Editing a minibinder against a NodB homology domain protein

The starting design was a 67-residue helical minibinder with no confident placement on its target, a NodB homology domain-containing protein from an unclassified Bacteroidota. Nothing was measured here: all structures and outcomes were computed.

Target sequence: MKSVNKIMNAEKNIYLTFDDGPTPEVTLRVLALLKEYNAKATFFCLGKNVEQFPEIYNEILIQGHAVGNHSYSHLNGWITNNKKYFADVNKASVLIKSRLFRPPYGKLLPIQWFIIKKSYKIVFWTCLSKDYSEKINEEKILYRVKKASKNNAVIVFHDTIKASKKLLNILPEYLEFLKSENFNCVLIK

Starting design: QFESMDEAFRFMSQNLGDDELDRVFLRVGEALDKLGEFDTQEEMRAAQEKYMIAAAERVRARLEANQ

Structure prediction before any mutation:
Amino acid sequence: MKSVNKIMNAEKNIYLTFDDGPTPEVTLRVLALLKEYNAKATFFCLGKNVEQFPEIYNEILIQGHAVGNHSYSHLNGWITNNKKYFADVNKASVLIKSRLFRPPYGKLLPIQWFIIKKSYKIVFWTCLSKDYSEKINEEKILYRVKKASKNNAVIVFHDTIKASKKLLNILPEYLEFLKSENFNCVLIK
Amino acid sequence: QFESMDEAFRFMSQNLGDDELDRVFLRVGEALDKLGEFDTQEEMRAAQEKYMIAAAERVRARLEANQ
Repeated sequence: MKSVNKIMNAEKNIYLTFDDGPTPEVTLRVLALLKEYNAKATFFCLGKNVEQFPEIYNEILIQGHAVGNHSYSHLNGWITNNKKYFADVNKASVLIKSRLFRPPYGKLLPIQWFIIKKSYKIVFWTCLSKDYSEKINEEKILYRVKKASKNNAVIVFHDTIKASKKLLNILPEYLEFLKSENFNCVLIK
Repeated sequence: QFESMDEAFRFMSQNLGDDELDRVFLRVGEALDKLGEFDTQEEMRAAQEKYMIAAAERVRARLEANQ
């Protein structure tokens, strides 16, 4: 079975993901960087943002990226009544046509998981970049995502105003690193 | 003693009414949320499993005490 081992050893796929968009300017600048590096990504969008910025949402799709449901209001599943939580996810589903779902904060209760998995592929992560955090500088964020970069890693960034300065400063260098290491930036299907 | 989150979930679902189940789950979620951020999905799943199992064991003990 040398061919199977050879193929597995040669695979270097990475799943770049962006949560909480679309947002003006930030999402479009991320798209421009991804296009420059011929990278595809998956955007877990908030229904409220898609409703407000449908043209940016459409641009994500036009450029060949995947989208996923990230709820409408970014509710925390651990502290939200289940009926309210499901209603929020369903409200987003009207605007975001996808079988991919990522829970806000990565937080789901077992009943929520059981119900949502009937209609969605639930997508967690292997590395949270923390690009939104005021506690970690750009050099440390870059180190975190580089260190986590291995076959089938799922890296989370946030195309938000809060994260934008750190994200936009580190993303070009990170994409160059992925290119130099022969990673393929692929869609979550 | 429960060995997994799925086992704990099934036990509680089979033995509690919907309103009580919701209250247990919210209590577990609130306790977990106080732990703060998790760096990995594996850490988050491990914490959730631990707290869900503990909740199921408290439910079992209560039900056994009422027999």

Each design was compared with the parent, the best sequence up to that point. All edits were made in the binder.

Introducing Q41F into helix 3 left predicted affinity about the same. Neither the amide nor the aromatic ring gave a settled pose, and the parent was kept.

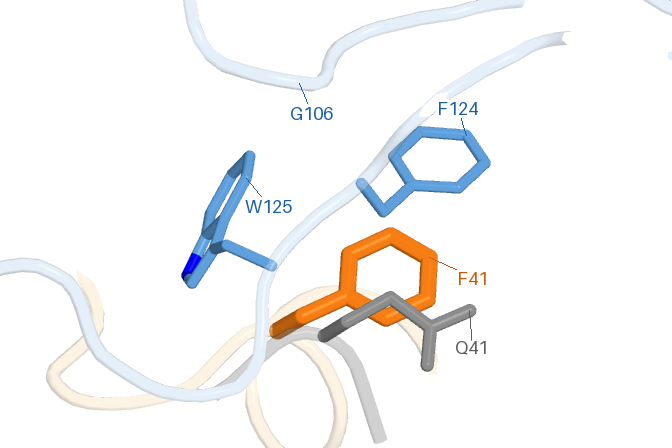
Q41F with target G106, F124 and W125; in the close-ups, the old side chain is gray, the new one orange and the target's residues blue. Dashes in these pictures mark polar contacts in a single prediction; the text counts only contacts that most of the models share.

In helix 2, G29K reduced predicted binding. It put a long, charged side chain where there had been none, but without a reliable pose no contact could be blamed.

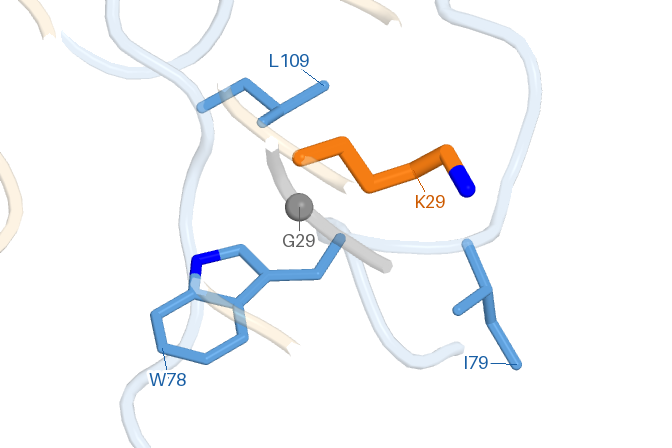
G29K with target W78, I79 and L109.

The variant with D33L in helix 2 and Q48L in helix 3 was expected to bind less tightly than the parent. Two polar groups became hydrocarbon, the placement stayed uncertain, and the effects could not be separated.

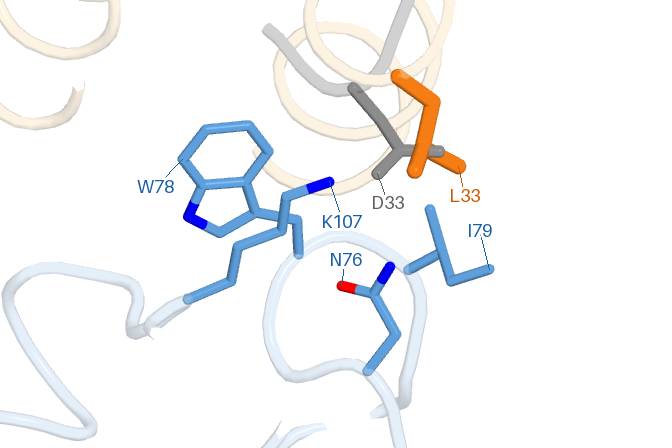
D33L with target N76, W78, I79 and K107.

With F9E in helix 1 and L32F in helix 2, the modelled complex was weaker than the parent's. One edit swapped a ring for a charge and the other enlarged a hydrophobic side chain, but there were no trustworthy contacts to explain the loss.

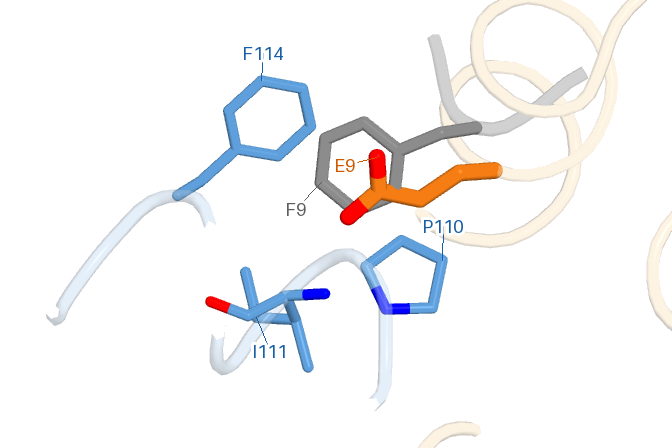
F9E with target P110, I111 and F114.

Introducing L26N into helix 2 roughly preserved predicted affinity. The binder found no definite site with either side chain, and the leucine stayed.

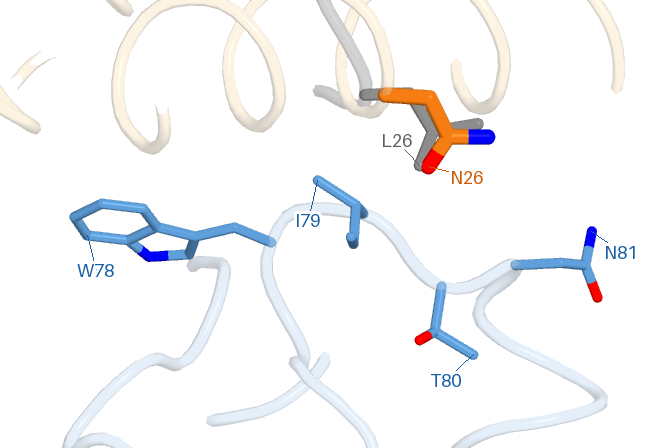
L26N with target W78, I79, T80 and N81.

E30S, also in helix 2, boosted predicted binding and became the parent. The binder now had a confident pose, with S30 grazing target W78 and I79. So light a contact suggested that the gain came from removing a charged glutamate beside these hydrophobic residues.

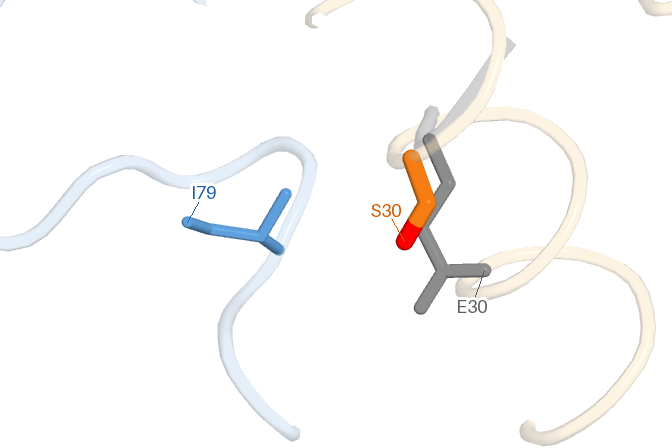
E30S with target I79.

The G29W variant was expected to bind far less tightly than this parent. Binder G29 had just brushed target W78 and I79, and with tryptophan the pose was lost. Helix 2 probably lay too close to the target there to admit a large ring.

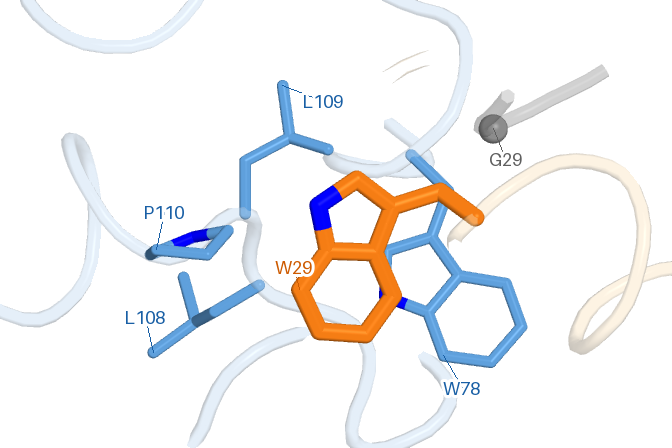
G29W with target W78, L108, L109 and P110.

With S30Y in helix 2 and M44Q in helix 3, the modelled complex was tighter, and both edits were carried forward. Y30 packed against target I79, which serine had only skimmed. Where M44 had simply rested on target W78, Q44 lay against W78 and K107 and hydrogen-bonded to the backbone of target Y105 and G106. This design alone could not divide the credit.

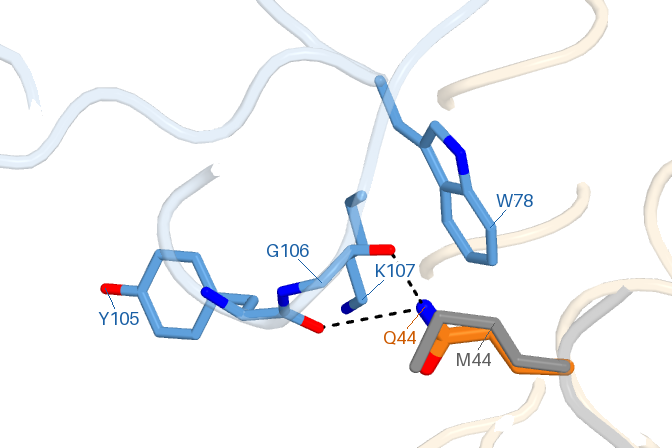
M44Q with target W78, Y105, G106 and K107.

Introducing the reversal Q44M lowered predicted affinity. Methionine kept the contact with target W78 but lost K107 and both backbone hydrogen bonds. Since Y30 was unchanged, this isolated a contribution from Q44, most likely its amide pairing with the backbone of the target loop.

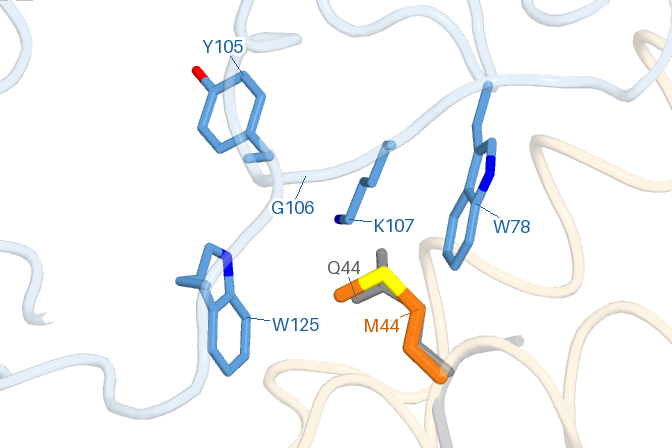
Q44M with target W78, Y105, G106, K107 and W125.

In helix 2, L26I with D33S sharply reduced predicted binding and left no dependable pose. Both parent residues had packed against target I79, and D33 had also made a hydrogen bond to target N76 and a salt bridge with K107. Serine could not replace that charge, and isoleucine branches closer to the backbone than leucine, so either edit could have been responsible.

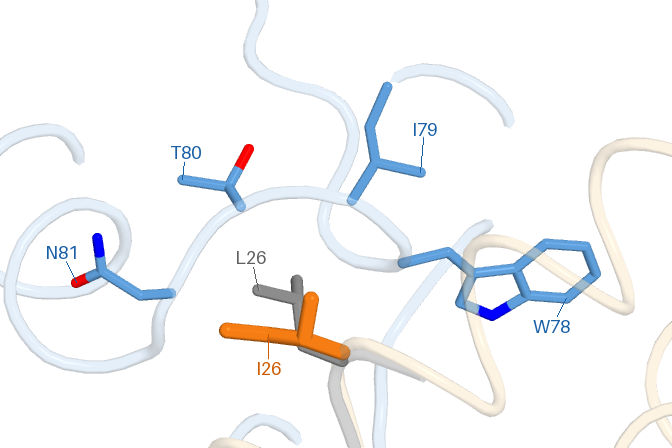
L26I, laid onto the parent's pose, with target W78, I79, T80 and N81.

The variant combining G29Q and Q44M was expected to bind far less tightly than the parent. It could not be placed with confidence. Q44M alone had cost less and kept a pose, so G29Q probably added to the damage by crowding the spot where glycine lightly touched target W78, I79 and L109.

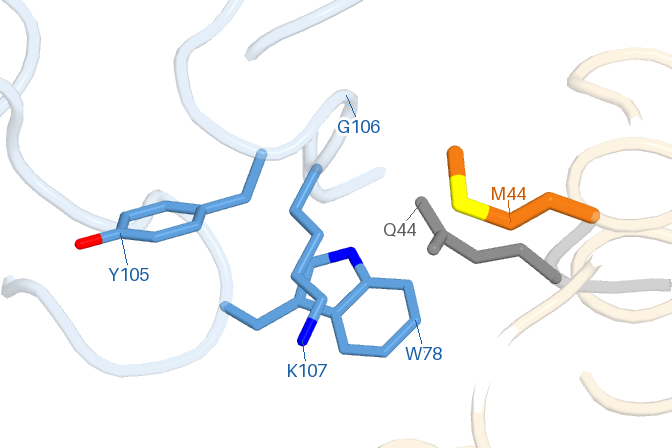
Q44M with target W78, Y105, G106 and K107.

With Q41K and M52F, both in helix 3, the modelled complex was weaker. Q41 had lain against target F124 and W125, whereas lysine reached only F124. F52 kept methionine's contact with target P110 and added L109. That extra packing did not carry the pair, although neither edit's own effect was known.

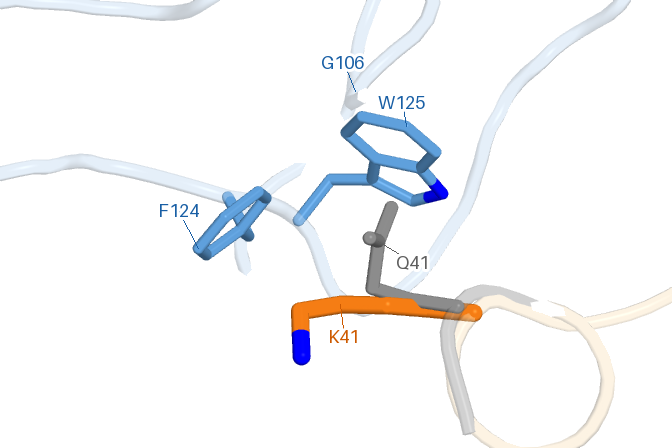
Q41K with target G106, F124 and W125.

Introducing D22T into helix 2 lowered predicted affinity. Aspartate had hydrogen-bonded to target N82, while threonine merely grazed target N81. A new hydrogen bond from binder Q41 to target W125 did not make up the difference.

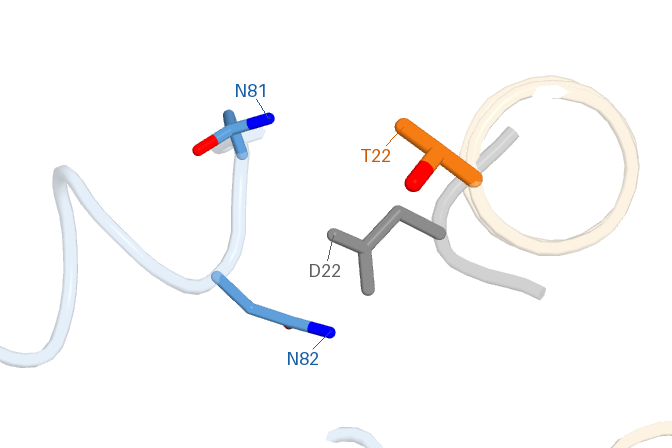
D22T with target N81 and N82.

At the same position, D22N also reduced predicted binding. Asparagine kept the hydrogen bond to target N82, so the contacts did not explain the loss. As both replacements were neutral, the negative charge may have mattered, perhaps by making a stronger hydrogen-bond acceptor.

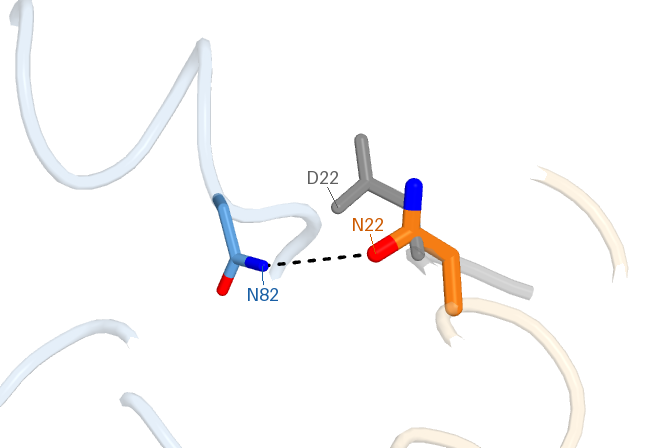
D22N with target N82.

The variant with D22Y and L32M in helix 2 was expected to bind far less tightly than the parent. The pose dissolved, and with it went the bond from D22 to target N82 and the packing of L32 on target W78. Another loss of the aspartate fitted the earlier results, but the methionine's share was unknown.

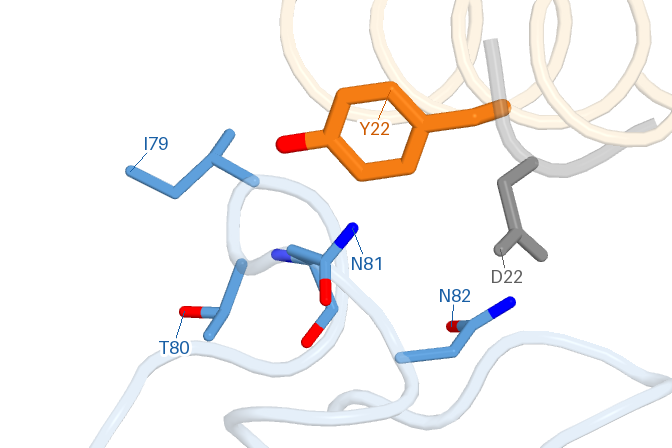
D22Y with target I79, T80, N81 and N82.

With E37M, in the loop between helices 2 and 3, the modelled complex was weaker. Glutamate had hydrogen-bonded to target Y132, and methionine instead leaned on target Y105. The polar bond was apparently worth more than the new hydrophobic contact.

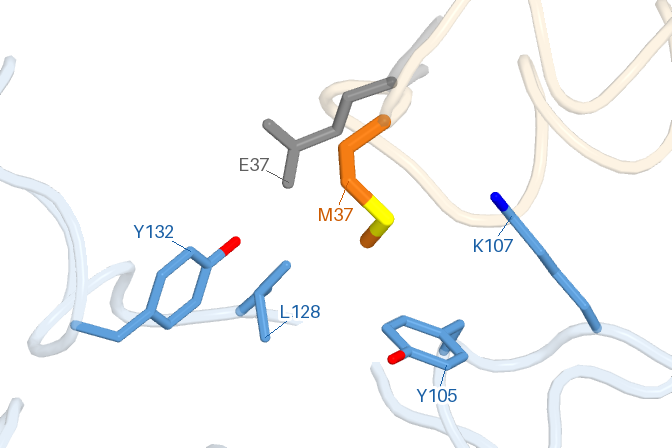
E37M with target Y105, K107, L128 and Y132.

Introducing Q48E into helix 3 greatly lowered predicted affinity. Glutamate still packed against target W78 and hydrogen-bonded to it, but the bond to the backbone of target L108 disappeared, as did that from binder Q44 to the backbone of target Y105. Glutamine can both donate and accept hydrogen bonds, whereas a carboxylate only accepts, so the missing donor was a likely cause.

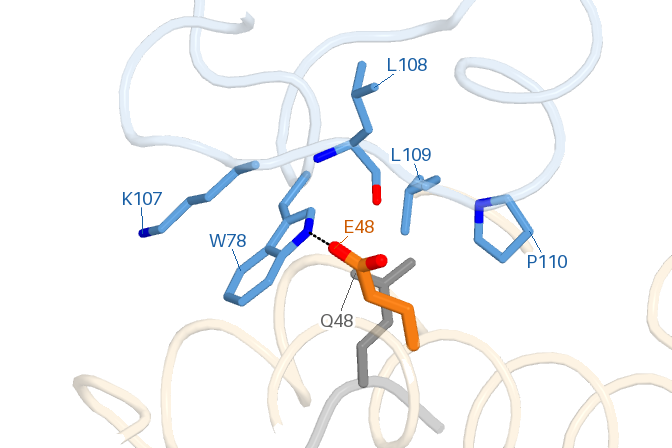
Q48E with target W78, K107, L108, L109 and P110.

In helix 2, F25E greatly boosted predicted binding and was kept. Phenylalanine had packed against target L109 and I111. Glutamate held both contacts, added P110 and hydrogen-bonded to the backbone of I111. That residue sits near the start of a target helix, where free backbone NH groups favor a negative partner, so the carboxylate plausibly capped the helix while its stem supplied the packing.

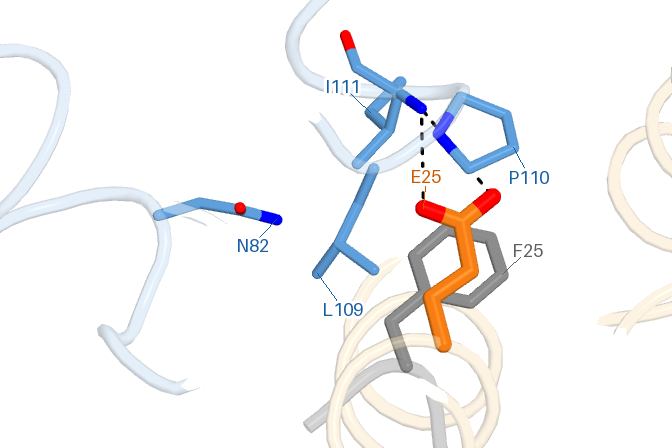
F25E with target N82, L109, P110 and I111.

This was the best design overall. It differed from the start by F25E, E30Y and M44Q, had a confident interface and was predicted to bind far more tightly.

Final design: QFESMDEAFRFMSQNLGDDELDRVELRVGYALDKLGEFDTQEEQRAAQEKYMIAAAERVRARLEANQ

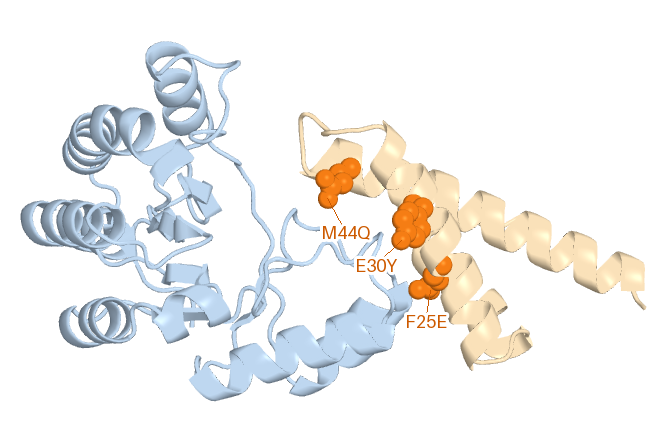
The whole final complex, with the target pale blue, the binder pale orange and the side chains that differ from the start as orange spheres.

The predictions favored a binder that surrounded the target's W78 and I79 with packing side chains. Binder L32, F38, Q44 and Q48 lay against W78, while L26, Y30 and D33 covered I79, with Y30 also bonding to its backbone. On a second patch, binder M5, F9 and M52 met target P110, and F9 extended to I111 and F114. The nonpolar residues among these were never tested singly in a confident pose, so their roles rested mainly on the modelled structure.

The clearest preferences were for polar side chains that reached the target's backbone: glutamate at binder position 25 for I111, glutamine at 44 for Y105 and G106, and glutamine at 48 for L108. Aspartate was favored at 22, facing target N82, and glutamate at 37, facing target Y132. With less direct support, the model also used binder D33 against target N76 and K107, D39 against K130 and R144, and Q41 against F124 and W125.

The predictions argued against bulk in place of the binder's G29, glutamate at 30 or 48, neutral replacements for D22, and exchanging the hydrogen bonds at 37 or 44 for hydrophobic contact alone.